A protein surface that mixes acids, bases and nonpolar side chains poses an awkward chemical problem. A binder must replace the water it strips from charged groups, and a charge that suits one residue may repel the next. The target here, the PTS sugar transporter subunit IIB from Pseudomonadota, presented such a surface, built largely from helices and loops.

Target sequence: MKKIFLCCAAGMSTSMVMNKMKQAAAAQGIAVDIIAVSMDDFERTLPNYDCCLLGPQIKYKFEEFNKKAAAVGKRVAVIDSMDYGMMRGDKILAAALALLDEPSLNK

The binder was an antibody Fv with a heavy chain (HC) and a light chain (LC), and it began as: VH: QVQLVQSGAEVKKPGSSVKVSCKASGGTFTSRRIHWVRQAPGQGLEWIGRIDLEDGETNYNQKFKGRATITADKSTSTAYMELSSLRSEDTAVYYCARHGGGFMGILAYWGQGTLVTVSS VL: QIQLTQSPSSLSASVGDRVTITCSASSSISIVYWYQQKPGKAPKAWIYYTSNLESGVPSRFSGSGSGTDYTLTISSLQPEDFATYYCQQNDEDGYTFGGGTKVEIK

Predicted complex (target, then binder):
Amino acid sequence: MKKIFLCCAAGMSTSMVMNKMKQAAAAQGIAVDIIAVSMDDFERTLPNYDCCLLGPQIKYKFEEFNKKAAAVGKRVAVIDSMDYGMMRGDKILAAALALLDEPSLNK
Amino acid sequence: QVQLVQSGAEVKKPGSSVKVSCKASGGTFTSRRIHWVRQAPGQGLEWIGRIDLEDGETNYNQKFKGRATITADKSTSTAYMELSSLRSEDTAVYYCARHGGGFMGILAYWGQGTLVTVSS
Amino acid sequence: QIQLTQSPSSLSASVGDRVTITCSASSSISIVYWYQQKPGKAPKAWIYYTSNLESGVPSRFSGSGSGTDYTLTISSLQPEDFATYYCQQNDEDGYTFGGGTKVEIK
């Protein structure tokens, strides 16, 4: 089972996106564990999850968080701003799954 | 290897339309989202819009809504950009581009460009 | 409708010079991307997420910045670095490119 966490400035603005991702996963028969946390919870969440998606408002944290994730062999990517704004959970889920299967999605 | 191959140069009259193609090859997810960007002679880059080749979803720069139509043929992995009501200001090189991982990040792969010349 | 203003629009420099290019946003953004373009060629991805070099980009290049002000720096200009450099953002309302900075040999 793949484990994905969403990270944002406050944690509350991403719960609708998380729910849309869960709905997309259920519709496709994909088993995933998806949670949304604030950026203050990044370090304590990382050990238990396979990758992190950053909300677009905290893109500036990419370098810091990616360095921490890479040190433990894990990936970070920034959610596309239009997908996030439209709550396209299907697109965001597809991007997260591709991140786990491909070496350099955020290049 | 990811490649984006575009259709050839076009010369058009004002008021007509042009349709440029971009054939993507290489990898399943690496061919998903195709962007269109143009560059007028001696000018900078201007984003027109994008399409997801998998489901046909489009997003447009507001400046081009009503004139630009981006479409795709999933069976041939080809995106198209049609620009209508052409004016001399639309003379530009039109590029297609995509992300390194298919959805996000920097536009890592670019087509060779298609020169569209609009003249009377 | 975030606008990116690059400065200078062009510059002339000698091999070995330190070159700094700026990209200023009309409102605060999180990161920028940089592209290099040589005449007659498509743009090349150069720097992503403000400061990360693309594969094959020489270490003399660096990127930095936050908020509204971002820079690309070449620590010691080389002949192959003569090109036009573009910044780009995609925070909201799509993708916006800067006007470009042309770097020419003196």

All structures and effects were computed, and none was confirmed by experiment. Numbering runs sequentially along each chain and follows no antibody convention. Binder residues carry the prefix HC or LC, and all others belong to the target. Each mutant was made from the best design so far and compared with it.

HC D52L together with LC Y48R was predicted to be very harmful. HC D52, in CDR-H2, had formed a salt bridge with K91, while the framework residue LC Y48 had no consistent partner. Leucine cannot pair with a lysine, but the mutant could not be placed reliably on the target, and neither swap could be blamed alone.

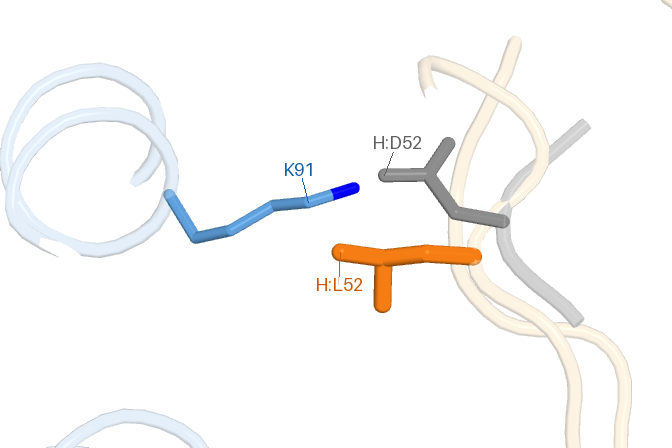
HC D52L beside target K91, with the mutant laid onto the earlier pose, the old side chain in gray, the new one in orange and the target residue in blue. The close-ups each come from a single predicted structure, whose polar contacts are dashed; the discussion ignores those that don't recur across predictions.

The pair HC R33F and HC R50K scored far below the starting design. HC R33, in CDR-H1, had paired with D83, and HC R50, in CDR-H2, had bridged D80 and D83 while resting against M82. Phenylalanine has no charge and lysine lacks arginine's broad hydrogen-bonding edge, so these acids may have been poorly served, although the mutant's pose was too uncertain to tell.

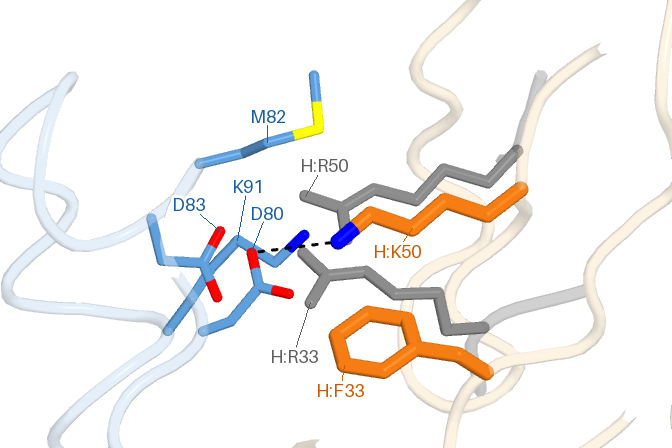
HC R50K and HC R33F with target D80, M82, D83 and K91.

HC R33Y was favored by the calculation and became the best design so far. The arginine had formed a salt bridge with D83 but also sat near the positive K91. Tyrosine held D83 through a hydrogen bond, probably keeping a useful contact while removing the repulsion. The gain came despite the loss of a backbone hydrogen bond between LC N90 and S81 and of a salt bridge between LC D91 and K59.

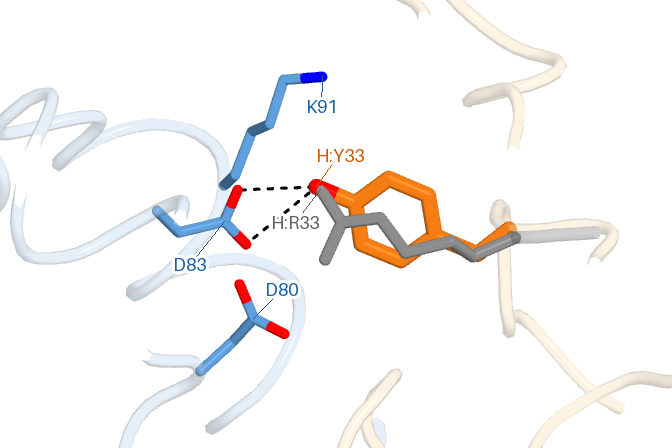
HC R33Y among target D80, D83 and K91.

In CDR-L3, LC N90S was predicted to be helpful and was carried forward. Asparagine and serine both made a backbone hydrogen bond with K59, so the local contacts did not explain the improvement. Elsewhere, HC F103 gained contact with A96.

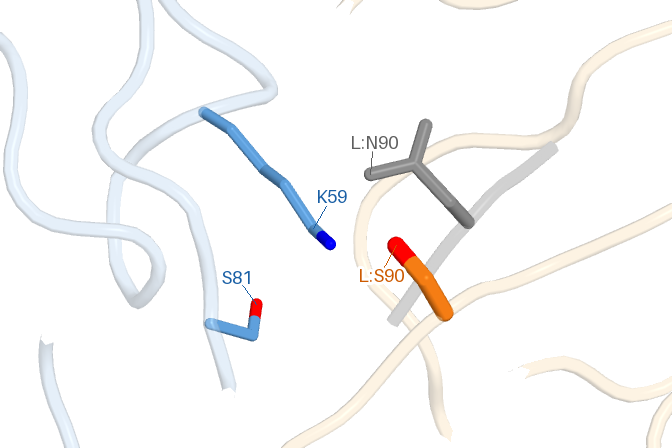
LC N90S near target K59 and S81.

With LC Y49L, predicted binding was weaker. This CDR-L2 position lay against F62 and V78 both before and after the swap. Leucine may have covered that nonpolar patch less well than a flat aromatic ring. Neighboring contacts also shifted, with K59 losing its hydrogen bond to LC S90 and gaining others to LC S30 and LC T50.

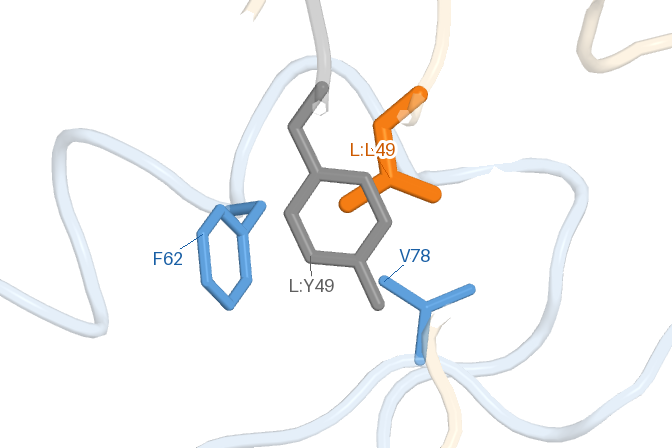
LC Y49L with target F62 and V78.

The calculation disfavored LC Y95Q, in CDR-L3. The tyrosine had pressed against M82, whereas glutamine found no lasting contact. Methionine sits well on aromatic rings, and a flexible polar amide was probably a poor substitute for that surface.

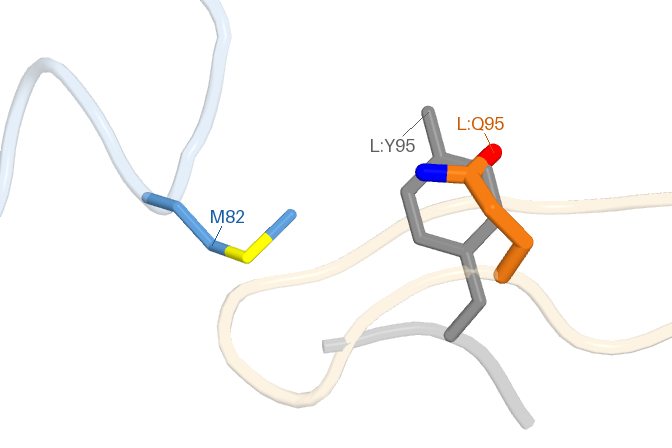
LC Y95Q beside target M82.

HC T30D, in CDR-H1, scored below the best design so far. Threonine had only grazed A98 and E102, and aspartate made no stable contact, while HC F103 lost touch with L53 and A96. An acid near E102 may have been unwelcome, but such faint contacts gave little basis for an explanation.

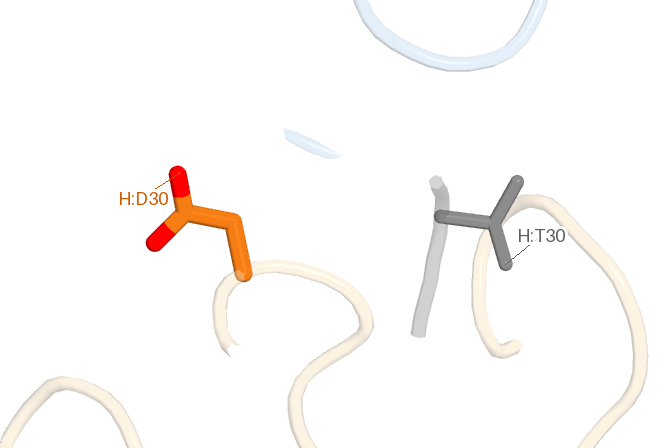
HC T30D, with the old binder laid onto the new pose and no target residue close enough to draw.

The CDR-H3 swap HC G102S was predicted to be neutral and was not kept. Glycine had no regular partner, and serine added a hydrogen bond to E102. A new hydrogen bond often merely replaces one with water, which could explain the lack of benefit.

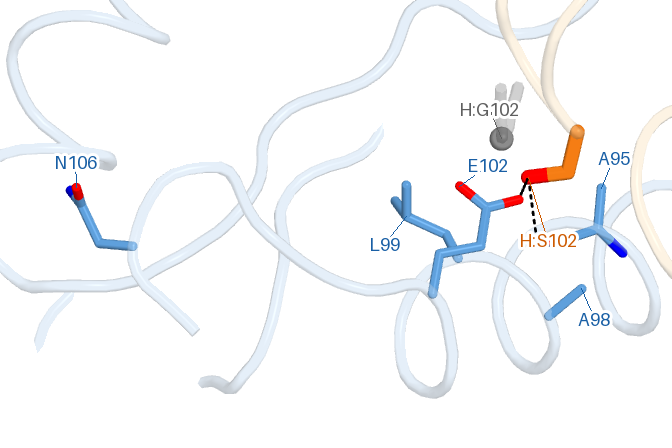
HC G102S with target A95, A98, L99, E102 and N106.

Combining HC E57S with LC G94S was predicted to be deleterious. HC E57, in CDR-H2, had formed salt bridges with both R88 and K91, and serine retained only a hydrogen bond to K91. LC position 94 just brushed M82 with either residue. The lost charge pairing seemed the likelier cause, though the swaps were not tested separately.

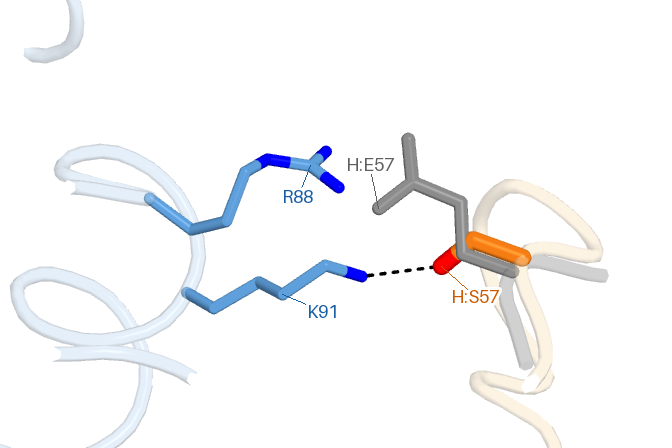
HC E57S near target R88 and K91.

A mutant carrying HC N59E and HC F103A was disfavored. In CDR-H2, HC E59 stayed against M82 and turned a hydrogen bond with R88 into a salt bridge. In CDR-H3, HC F103 had covered a nonpolar patch made of L53, A77, I79, A95, A96 and L99, whereas alanine scarcely reached A95. The lost packing plausibly outweighed anything the new salt bridge offered.

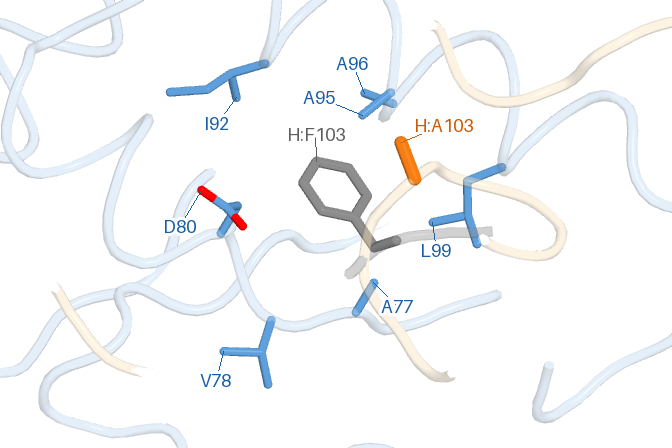
HC F103A with target residues including A77, A95, A96 and L99.

Predicted binding was also weaker for the single swap HC F103T. Threonine kept no dependable contact with the patch that the ring had covered, and a new contact between HC M104 and A95 did not make up for it. This result suggested more directly that the position needed a large nonpolar side chain.

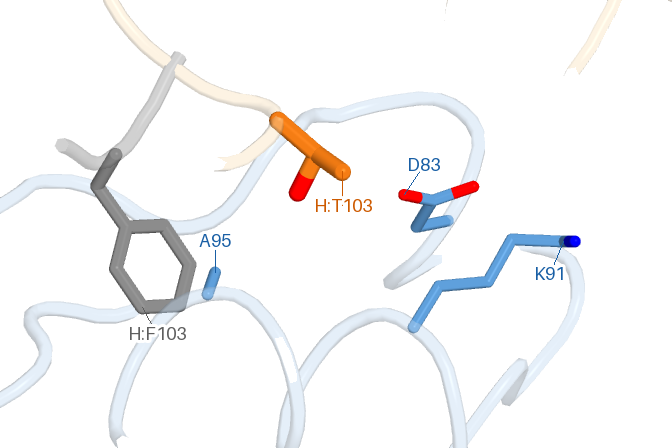
HC F103T with target D83, K91 and A95, the old binder being laid onto the new pose.

HC G105D with LC S90E scored above the best design so far, and both swaps were kept. In CDR-H3, where glycine had no persistent contact, HC D105 formed a salt bridge with K107. LC E90 replaced a backbone hydrogen bond to K59 with a salt bridge, although it also approached the negative D80. Each swap paired an acid with a lysine, so either or both could have supplied the gain.

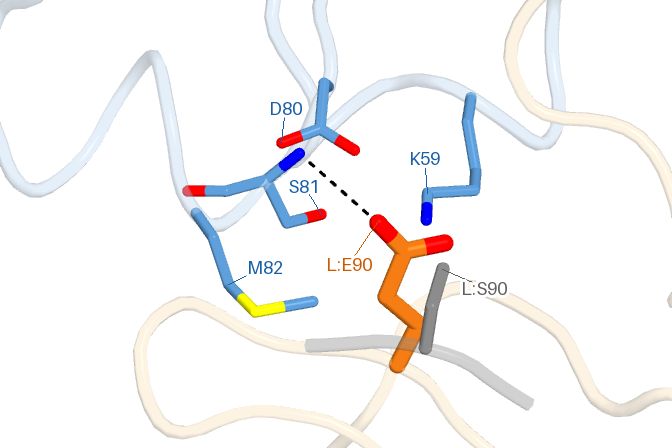
LC S90E among target K59, D80, S81 and M82.

HC D52Q was strongly disfavored by the calculation. Glutamine still lay against K91, but offered a neutral hydrogen bond where aspartate had made a salt bridge. HC D105 also came close to the like charge of D80. The large drop suggested that K91 needed a negative partner here, a reading consistent with the earlier mutant containing HC D52L.

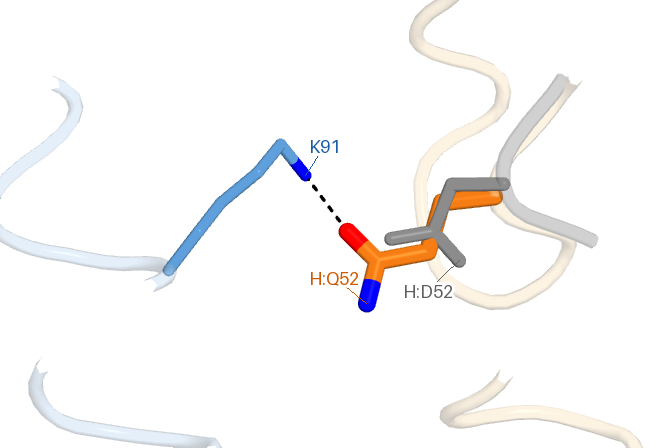
HC D52Q beside target K91.

For HC R50V, predicted binding was far weaker. The arginine had paired with D80 and D83 and leaned on M82, despite lying near the positive R88. With valine, no trustworthy arrangement of the complex emerged. A short nonpolar side chain cannot satisfy those acids, and the poor showing of both mutants that lacked HC R50 suggested that it was an anchor.

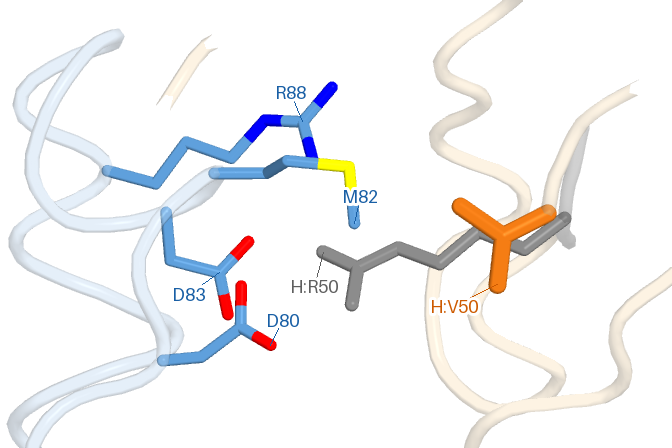
HC R50V with target D80, M82, D83 and R88, the mutant being laid onto the earlier pose.

HC F29D, in CDR-H1, was predicted to be highly deleterious. Although the phenylalanine had touched A98 in the starting design, by this stage it had no steady hold on the target, and aspartate had none either. Direct contacts therefore did not explain the result. A phenylalanine here commonly tucks into the antibody to support the loop, and a charge may have disturbed that support.

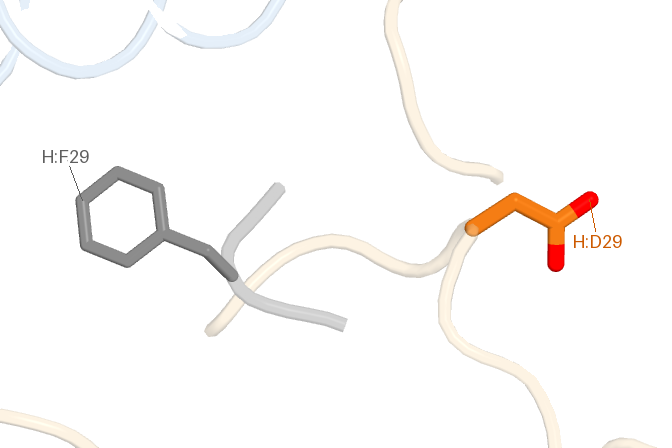
HC F29D, with the old binder laid onto the new pose and no target residue near enough to show.

Together, HC N59D and LC E90D were predicted to be beneficial, and both were carried forward. HC D59 remained against M82 and exchanged a hydrogen bond with R88 for a salt bridge, though it sat near the negative D83. LC D90 kept the salt bridge to K59, added a hydrogen bond to S81 and no longer crowded D80. Better placement of charge was a reasonable explanation, but the credit could not be divided between the swaps.

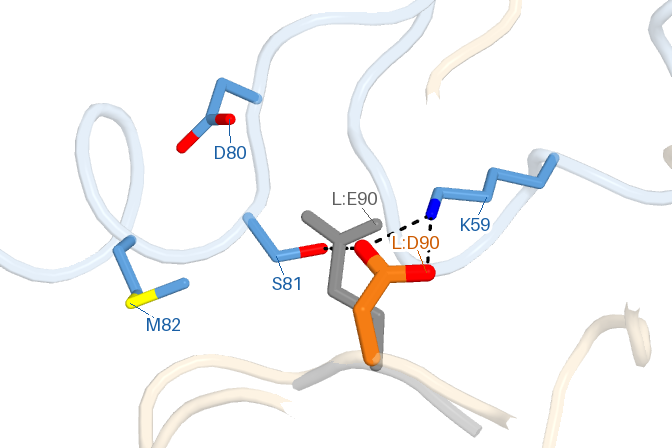
LC E90D with target K59, D80, S81 and M82.

HC E57W combined with LC D91Y scored far below the best design so far. Tryptophan still lay against R88 and K91 but gave up the glutamate's salt bridges to both. In CDR-L3, LC D91 had only skimmed S81 and M82, and the tyrosine hardly touched M82. Both mutants that removed HC E57 fared poorly, which pointed to its charge, although each also carried a second swap.

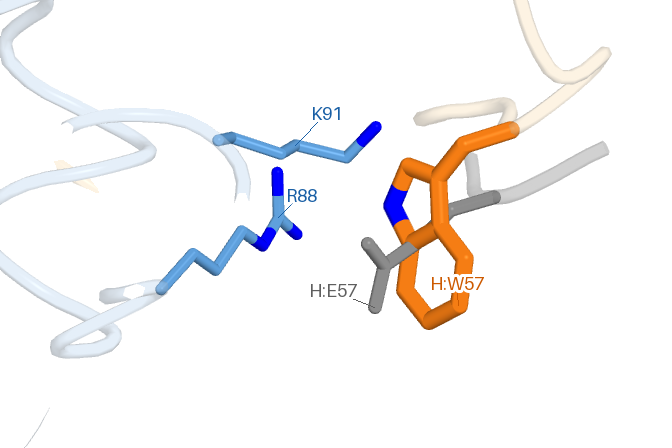
HC E57W near target R88 and K91.

The best design overall differed from the start by HC R33Y, HC N59D, HC G105D and LC N90D. It scored far above the starting design, and its interface was predicted with confidence.

Its sequence was: VH: QVQLVQSGAEVKKPGSSVKVSCKASGGTFTSRYIHWVRQAPGQGLEWIGRIDLEDGETDYNQKFKGRATITADKSTSTAYMELSSLRSEDTAVYYCARHGGGFMDILAYWGQGTLVTVSS VL: QIQLTQSPSSLSASVGDRVTITCSASSSISIVYWYQQKPGKAPKAWIYYTSNLESGVPSRFSGSGSGTDYTLTISSLQPEDFATYYCQQDDEDGYTFGGGTKVEIK

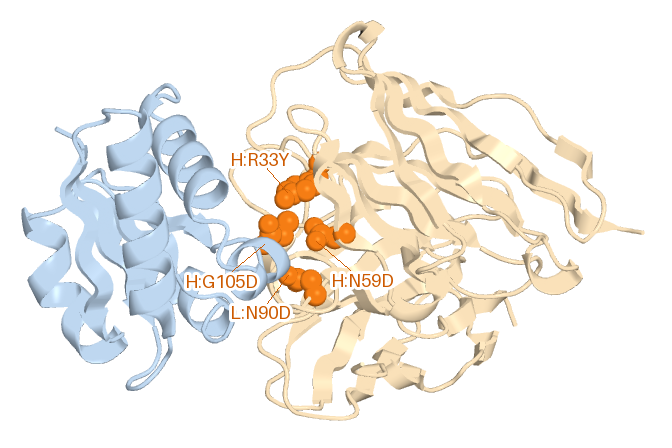
The whole final complex, with the target in pale blue, the binder in pale orange and the side chains that differ from the start as orange spheres.

Taken together, the predictions favored a binder that matched this target's charges locally. The acids D80 and D83 were best met by arginine at HC 50, with a neutral tyrosine at HC 33 that could hydrogen-bond to D83 without repelling K91. The bases R88 and K91 called for an acidic CDR-H2, most clearly at HC D52, joined by HC D55, HC E57 and HC D59. In the final model K59 paired with LC D90 and with HC D105, which had earlier reached K107, though those acids were only introduced as parts of double swaps.

Around these charges, the predictions favored aromatic side chains: LC Y95 alongside HC W47 on M82, LC Y49 on F62 and V78, and HC F103 on the helical surface around L99. They argued against replacing the rings at LC 49, LC 95 and HC 103 with smaller or polar groups, removing the charges at HC 50, HC 52 and probably HC 57, or placing aspartate at HC 29 or HC 30, where it found no partner on the target.